Scientist: The target is a thioesterase domain-containing protein from Bacillales.

Target sequence: MFIKQALDEFLGFEYTRLNETQVQLRLPVQDLFVNSAGVIHGGVISSLADVAMSNLIPATGNGIQQALTVDLNVSFLKAATGEYLIAHAKIEKQGRTLIHTECEIFNDKEELVAKSRAILFRKV

Starting nanobody sequence: QLQLVESGGGLVQAGGSLRLSCTASGSRHILGWFRQGPGKEREFVAYILPLRPLTYYADSVKGRFTISRDNAKNTLYLQMNSLKSEDTAVYYCAALHVGRGDGRVWGKGTRVTVSS

Co-folded model of the target and the binder:
Amino acid sequence: MFIKQALDEFLGFEYTRLNETQVQLRLPVQDLFVNSAGVIHGGVISSLADVAMSNLIPATGNGIQQALTVDLNVSFLKAATGEYLIAHAKIEKQGRTLIHTECEIFNDKEELVAKSRAILFRKV
Amino acid sequence: QLQLVESGGGLVQAGGSLRLSCTASGSRHILGWFRQGPGKEREFVAYILPLRPLTYYADSVKGRFTISRDNAKNTLYLQMNSLKSEDTAVYYCAALHVGRGDGRVWGKGTRVTVSS
Repeated sequence: MFIKQALDEFLGFEYTRLNETQVQLRLPVQDLFVNSAGVIHGGVISSLADVAMSNLIPATGNGIQQALTVDLNVSFLKAATGEYLIAHAKIEKQGRTLIHTECEIFNDKEELVAKSRAILFRKV
Repeated sequence: QLQLVESGGGLVQAGGSLRLSCTASGSRHILGWFRQGPGKEREFVAYILPLRPLTYYADSVKGRFTISRDNAKNTLYLQMNSLKSEDTAVYYCAALHVGRGDGRVWGKGTRVTVSS
């Protein structure tokens, strides 16, 4: 049901499918995700957003993704700190080929640290 | 051990209101409500973040249902207004991300029946 990939397993995402159009992820923050000032790397935040939105389209029974990200936009709204991040992803519009998605990311103080949008291309 | 106990279900006329409660002792997890109607799979209703009233809803209940929590009382609420026959279900309190994988912990449920 969820996409199974080595990078995602290494990052340690925790998954919850809420319904057909909404998914929520939690990412416990590992030491390697942060710089010396305790700020979570923007690339990790972007990976969380991408994985959360990609999982809006259920994987095959073997964990193989059925859509590919063809556009990813991440706006970093606040320096991200804390012990975990929460991502809530939602399908905005779903066509036969293109799926428009959005994601909001909060830190463990429930501050909005990033907003993201993506376009997914459905594989045939 | 995390325990979730729902209450407040019952029989109500269409257009009426009910308030569900869930005791969620000691939980710092994201808490939510799910429901299972007759012959249907369990579906998401709403969840709320643990610190502030940041909430997300299923589209089918948005504007009619309000999730809230009182951390001093360790209690999660669902205020259900403008009830419809389609809202008839067993309502489950849940804690998210309690363990590995999907990691949801469920209460035993409380039945809501909406009669026309």

All structures and binding outcomes here are computed rather than measured.

Is the nanobody replacement D102F deleterious to binding of the target?

Colleague: Yes, it is predicted to be strongly deleterious. In the starting design, our reference, binder Asp102 only grazes target Tyr15 and Thr16, yet with phenylalanine there is no reliable bound arrangement. Such faint contacts do not explain so large a loss.

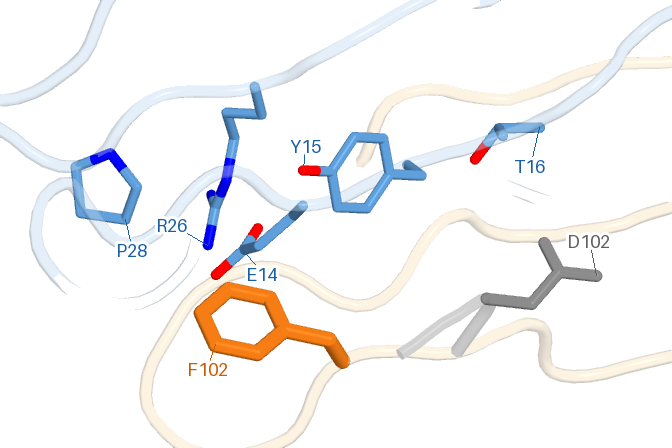
D102F is overlaid on the reference pose, with the old side chain gray, the new one orange, and target residues including Tyr15 and Thr16 blue. Only one of the repeated predictions is pictured each time, with dashes for its possible hydrogen bonds; the text goes by what most predictions agree on, which may be fewer bonds.

Scientist: What verdict would you give D102Q+R104L for binding the target?

Colleague: Unfavourable; predicted binding falls far below the reference. Binder Asp102 and Arg104 lightly touch the target strand from Tyr15 to Arg17. The replacements remove both charges, and the nanobody can no longer be placed with confidence. Their separate effects cannot be told apart.

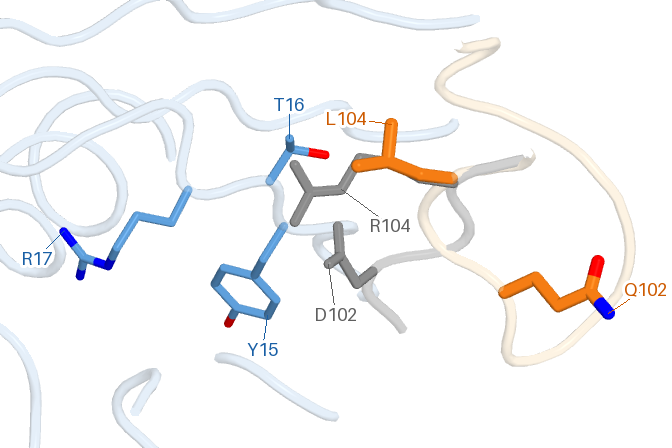
D102Q+R104L is overlaid on the reference pose beside target Tyr15, Thr16 and Arg17.

Scientist: Would I30Y+R52K disrupt binding to the target?

Colleague: Yes, modelled binding is severely disrupted. In the reference, binder Ile30 rests against target Ile86, while binder Arg52 lies against target Glu110 and makes hydrogen bonds with it involving both backbones. Tyrosine adds bulk, and lysine keeps the charge but lacks arginine's branched hydrogen-bonding group. Either could be why no convincing complex emerges.

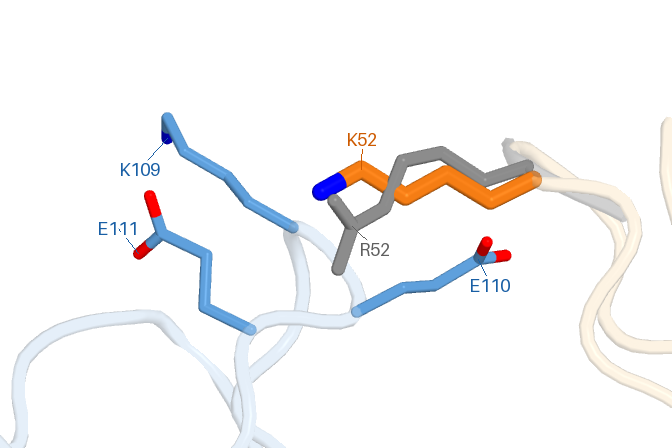
R52K is shown with target Lys109, Glu110 and Glu111.

Scientist: Is the H97G variant going to bind the target worse?

Colleague: Yes, far worse than the reference, by prediction. Binder His97 sits against target Glu14, Gln24 and Arg26 and hydrogen-bonds to Gln24. Glycine has no side chain to offer this polar patch, which may be why the binding geometry becomes uncertain. It could also make the binder loop too flexible.

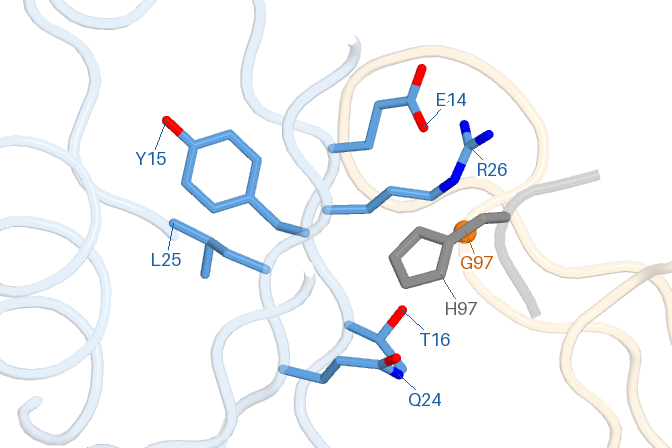
H97G is shown with target residues including Glu14, Gln24 and Arg26.

Scientist: In the computational model, does L49H tighten or loosen the complex with the target?

Colleague: It loosens the modelled complex greatly. Binder Leu49 leans on Glu110 in a target loop, and the histidine design has no dependable placement. Although glutamate is charged, its side chain has a nonpolar stem, so leucine may fit there better than a rigid, polar ring.

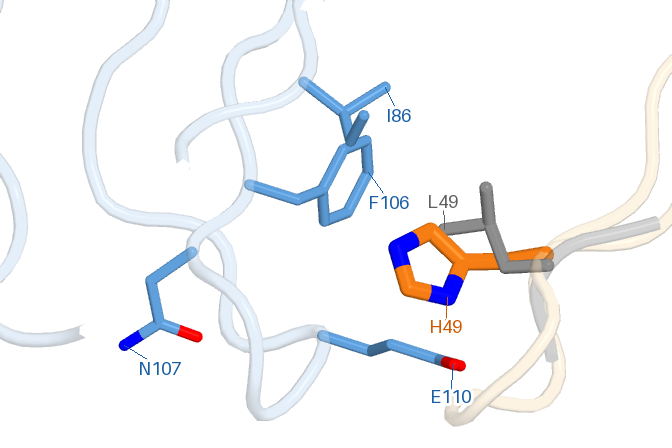
L49H is overlaid on the reference pose near target Ile86, Phe106 and Glu110.

Scientist: Is R52Y deleterious to binding?

Colleague: Yes, it is expected to bind more weakly than the reference. Tyrosine puts a neutral ring where binder Arg52 meets target Glu110, and the resulting complex is too uncertain to read contacts from. The ring may be awkward beside this loop, but that does not establish a need for arginine.

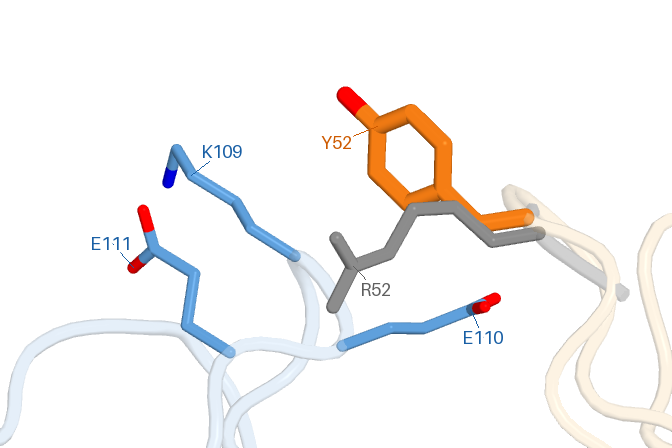
R52Y is shown with target Lys109, Glu110 and Glu111.

Scientist: What is your verdict on I30R?

Colleague: Unfavourable; computed binding goes down sharply. Binder Ile30 and target Ile86 form a hydrophobic pair in the reference, whereas the arginine design finds no clear position on the target. A long, charged side chain is probably a poor partner for that nonpolar spot.

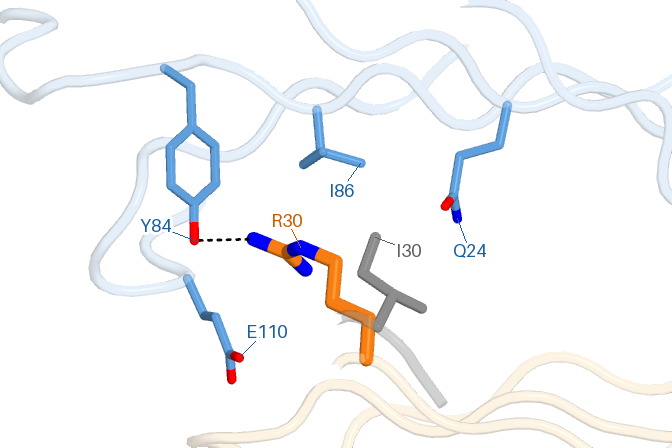
I30R is shown with target Gln24, Tyr84, Ile86 and Glu110.

Scientist: Would H97T disrupt binding?

Colleague: Yes, predicted binding is heavily disrupted, leaving no trustworthy pose. Threonine can form hydrogen bonds, but it is short and branches close to the backbone. It may fail to reach target Gln24, Glu14 and Arg26 as binder His97 does, so polarity alone seems insufficient.

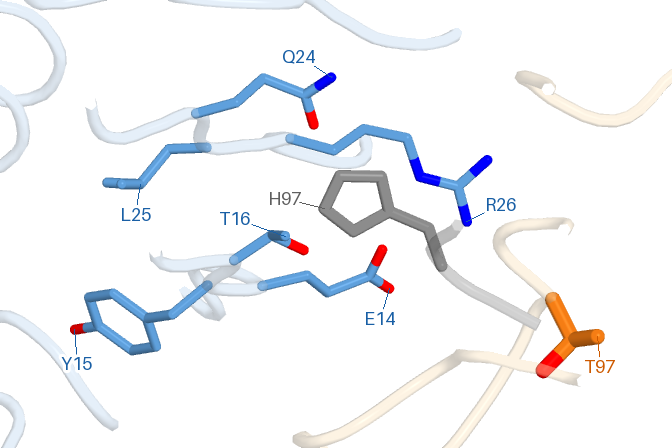
H97T is overlaid on the reference pose near target Glu14, Gln24 and Arg26.

Scientist: Is the L51G design going to bind worse?

Colleague: Yes, it is predicted to be worse than the reference. Binder Leu51 covers target Lys109 and Glu110, and its backbone hydrogen-bonds to Glu110. Glycine could in principle keep that bond, yet its complex is poorly defined. The leucine side chain probably supplies useful packing or steadies the backbone.

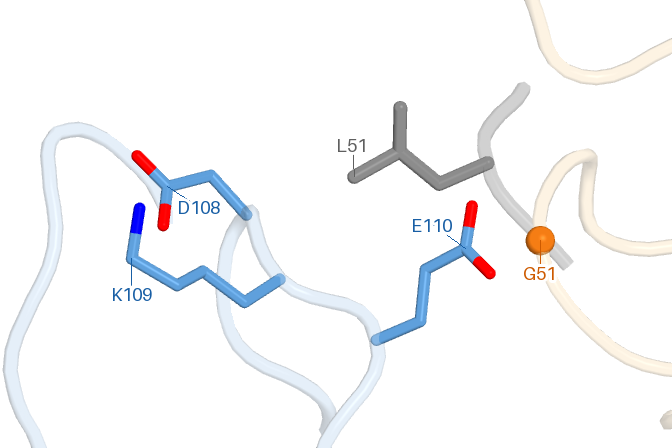
L51G is shown with target Asp108, Lys109 and Glu110.

Scientist: Does I30L+Y47R tighten or loosen the modelled complex?

Colleague: It loosens it greatly, and no credible arrangement is predicted. Binder Tyr47 spans target Leu18, Gln24 and His88, hydrogen-bonding to His88. Arginine gives up that aromatic surface, while leucine reshapes the side chain facing target Ile86. Y47R is the more drastic chemical change, but neither replacement is isolated here.

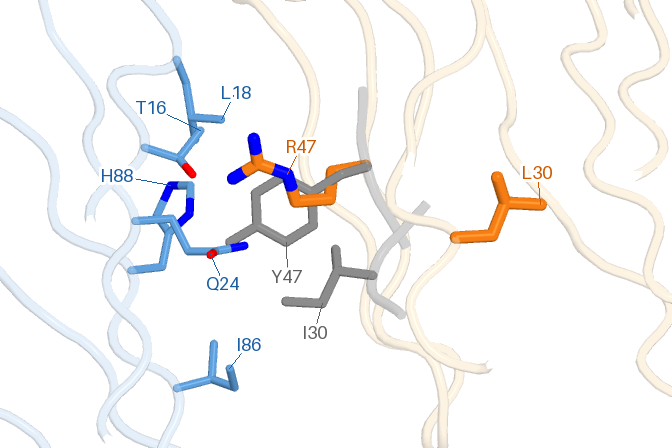
I30L+Y47R is overlaid on the reference pose near target Leu18, Gln24, Ile86 and His88.

Scientist: Is Y56F deleterious to binding of the target?

Colleague: No; it is predicted to be advantageous, and this design becomes the reference. Binder Tyr56 lies against target His88 and Phe106 and hydrogen-bonds to target Glu104. Phenylalanine keeps both ring contacts and loses the hydrogen bond. Perhaps that bond does not repay the cost of stripping water from the hydroxyl and the carboxylate.

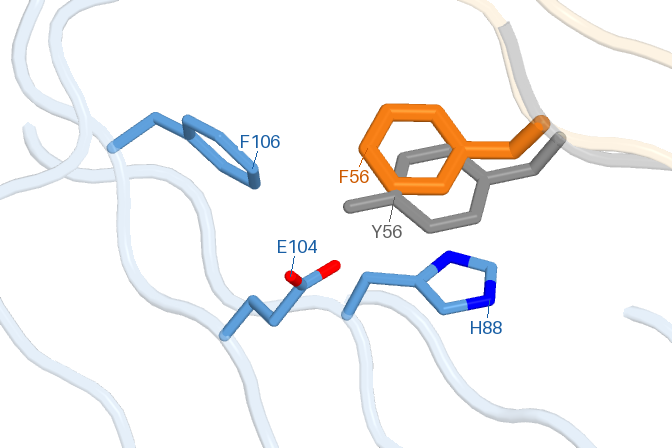
Y56F is shown with target His88, Glu104 and Phe106.

Scientist: With Y56F carried forward, what verdict would you give P50R+D102V?

Colleague: Unfavourable; predicted binding goes down. Binder Pro50 only skims target Tyr84 and Glu110, whereas Arg50 hydrogen-bonds to Tyr84 and, through its backbone, to Glu110. Binder Asp102 brushes target Tyr15, but Val102 has no consistent contact.

Elsewhere, binder Tyr47 gains a hydrogen bond to target Gln24, and binder Asp59 loses its salt bridge with target Lys90. Added hydrogen bonds therefore do not guarantee a better design, though either replacement could be responsible for the decline.

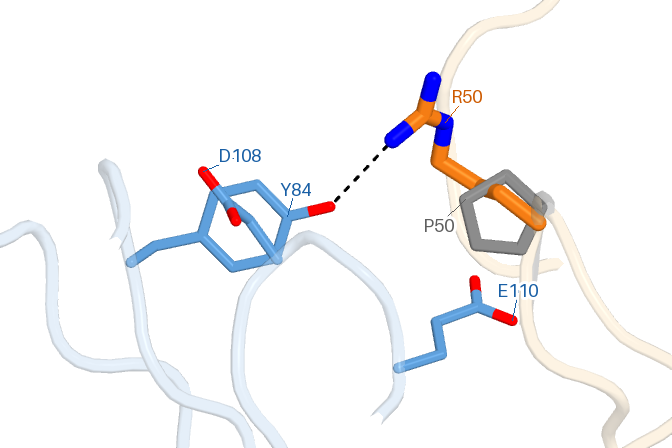
P50R is shown with target Tyr84, Asp108 and Glu110.

Scientist: Would F56Y+D102Q disrupt binding to the target?

Colleague: Yes, computed binding is far weaker than for the reference. The pair restores the hydroxyl on the ring beside target His88 and Phe106 and removes the binder's charge near target Tyr15. The nanobody's placement becomes unreliable. Every design so far that replaces binder Asp102 has fared worse, which might reflect a role in shaping its own loop.

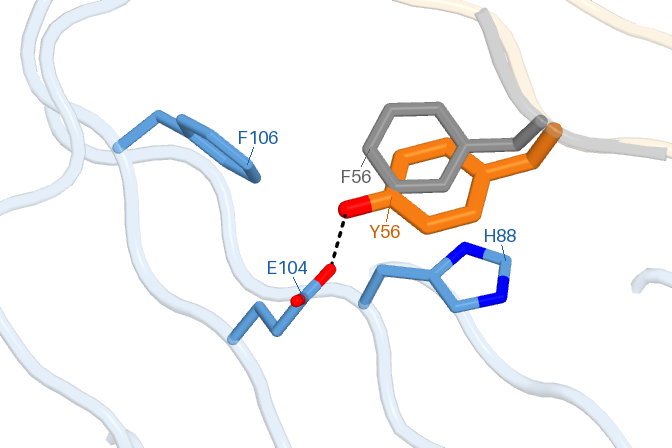
F56Y is shown with target His88, Glu104 and Phe106.

Scientist: Is the R52G+H97N variant going to bind the target worse?

Colleague: No, better by prediction, and both replacements join Y56F in the reference. Binder Gly52 barely reaches target Glu110, giving up arginine's packing there and the hydrogen bonds to Glu110 and the target Lys109 backbone. Binder Asn97 keeps histidine's contacts with target Glu14 and Arg26 and its hydrogen bond to Gln24, and adds one to the Glu14 backbone.

Nearby, binder Arg100 now hydrogen-bonds to the backbone of target Glu9, and binder Gly101 pairs backbone to backbone with target Tyr15. This binder loop may be settling closer to the target, but neither replacement can take the credit alone.

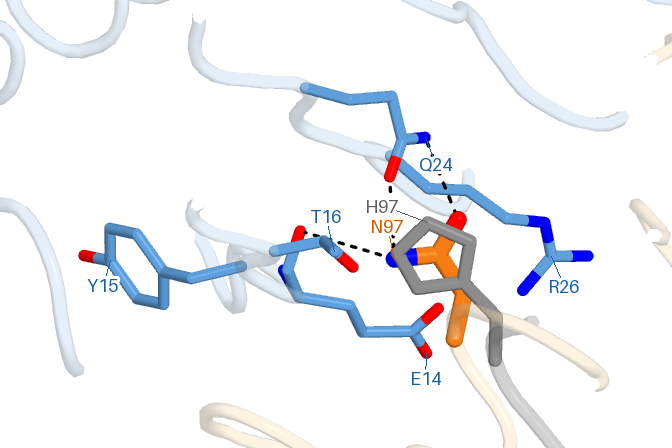
H97N is shown with target Glu14, Tyr15, Thr16, Gln24 and Arg26.

Scientist: In this background, does F56Y alone tighten or loosen the complex?

Colleague: It loosens the modelled complex, so the reference keeps Phe56. Binder Tyr56 retains the contacts with target His88 and Phe106 and regains the hydrogen bond to target Glu104. As in the earlier comparison, the hydroxyl appears to cost more than its bond returns.

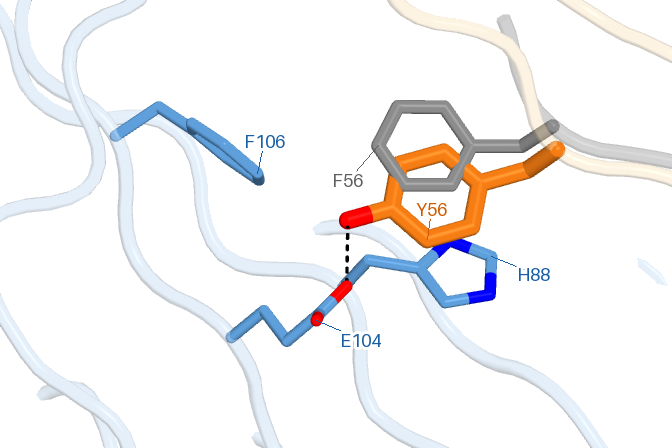
F56Y is shown beside target His88, Glu104 and Phe106.

Scientist: Is P53L deleterious to binding?

Colleague: No; predicted binding improves, and the replacement is kept. Binder Pro53 hardly meets target Glu110, whereas Leu53 nestles against it and hydrogen-bonds to it through the backbone. Binder Leu54 also gains a backbone bond to Glu110, although binder Asn97 loses its bond to the target Glu14 backbone.

Proline lacks a backbone NH and restricts the chain's shape. Leucine plausibly helps by supplying that donor and letting the loop adjust around the glutamate.

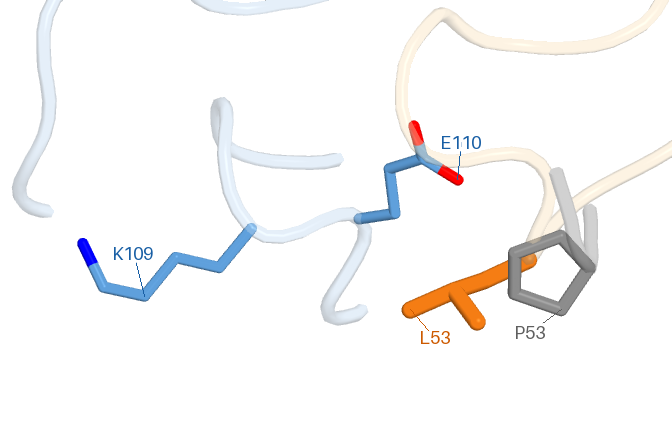
P53L is shown with target Lys109 and Glu110.

Scientist: Which design is the best overall?

Colleague: The one carrying R52G+P53L+Y56F+H97N. It is predicted to bind far better than the starting nanobody, and its interface is modelled with confidence.

Final sequence: QLQLVESGGGLVQAGGSLRLSCTASGSRHILGWFRQGPGKEREFVAYILPLGLLTFYADSVKGRFTISRDNAKNTLYLQMNSLKSEDTAVYYCAALNVGRGDGRVWGKGTRVTVSS

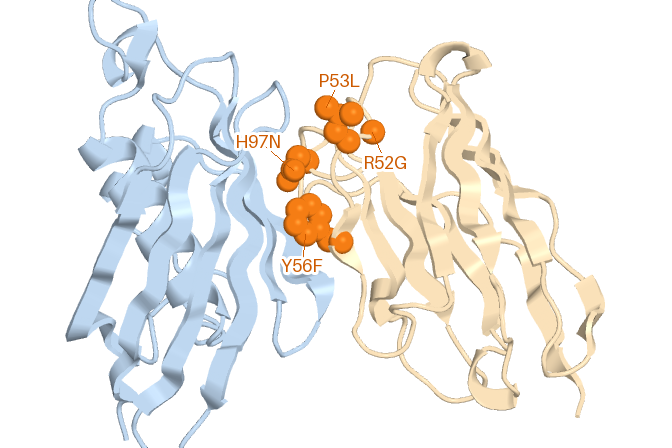
The whole final complex is shown with the target pale blue, the binder pale orange, and the side chains that differ from the start as orange spheres.

Scientist: What does this target want from a binder?

Colleague: The predictions favour hydrophobic and aromatic side chains across its strands. Binder Ile30 meets target Ile86, binder Tyr47 spans target Leu18, Gln24 and His88, and binder Phe56 lies against target His88 and Phe106. Binder Phe44 and Leu96 add contacts with target Leu18 and Thr16 respectively, though no replacement probes them.

Around target Glu110, they favour leucines at binder positions 49, 51, 53 and 54, the last three also offering backbone hydrogen bonds. At the polar patch of target Glu14, Thr16, Gln24 and Arg26, binder position 97 seems to need a hydrogen-bonding side chain with enough reach. Asparagine, paired with glycine at 52, does best among those tried.

On the binder, the predictions argue against arginine at 30, histidine at 49, glycine at 51, tyrosine at 52 or 56, proline at 53, and glycine or threonine at 97. They also favour keeping binder Asp102, even though it makes so little contact with the target.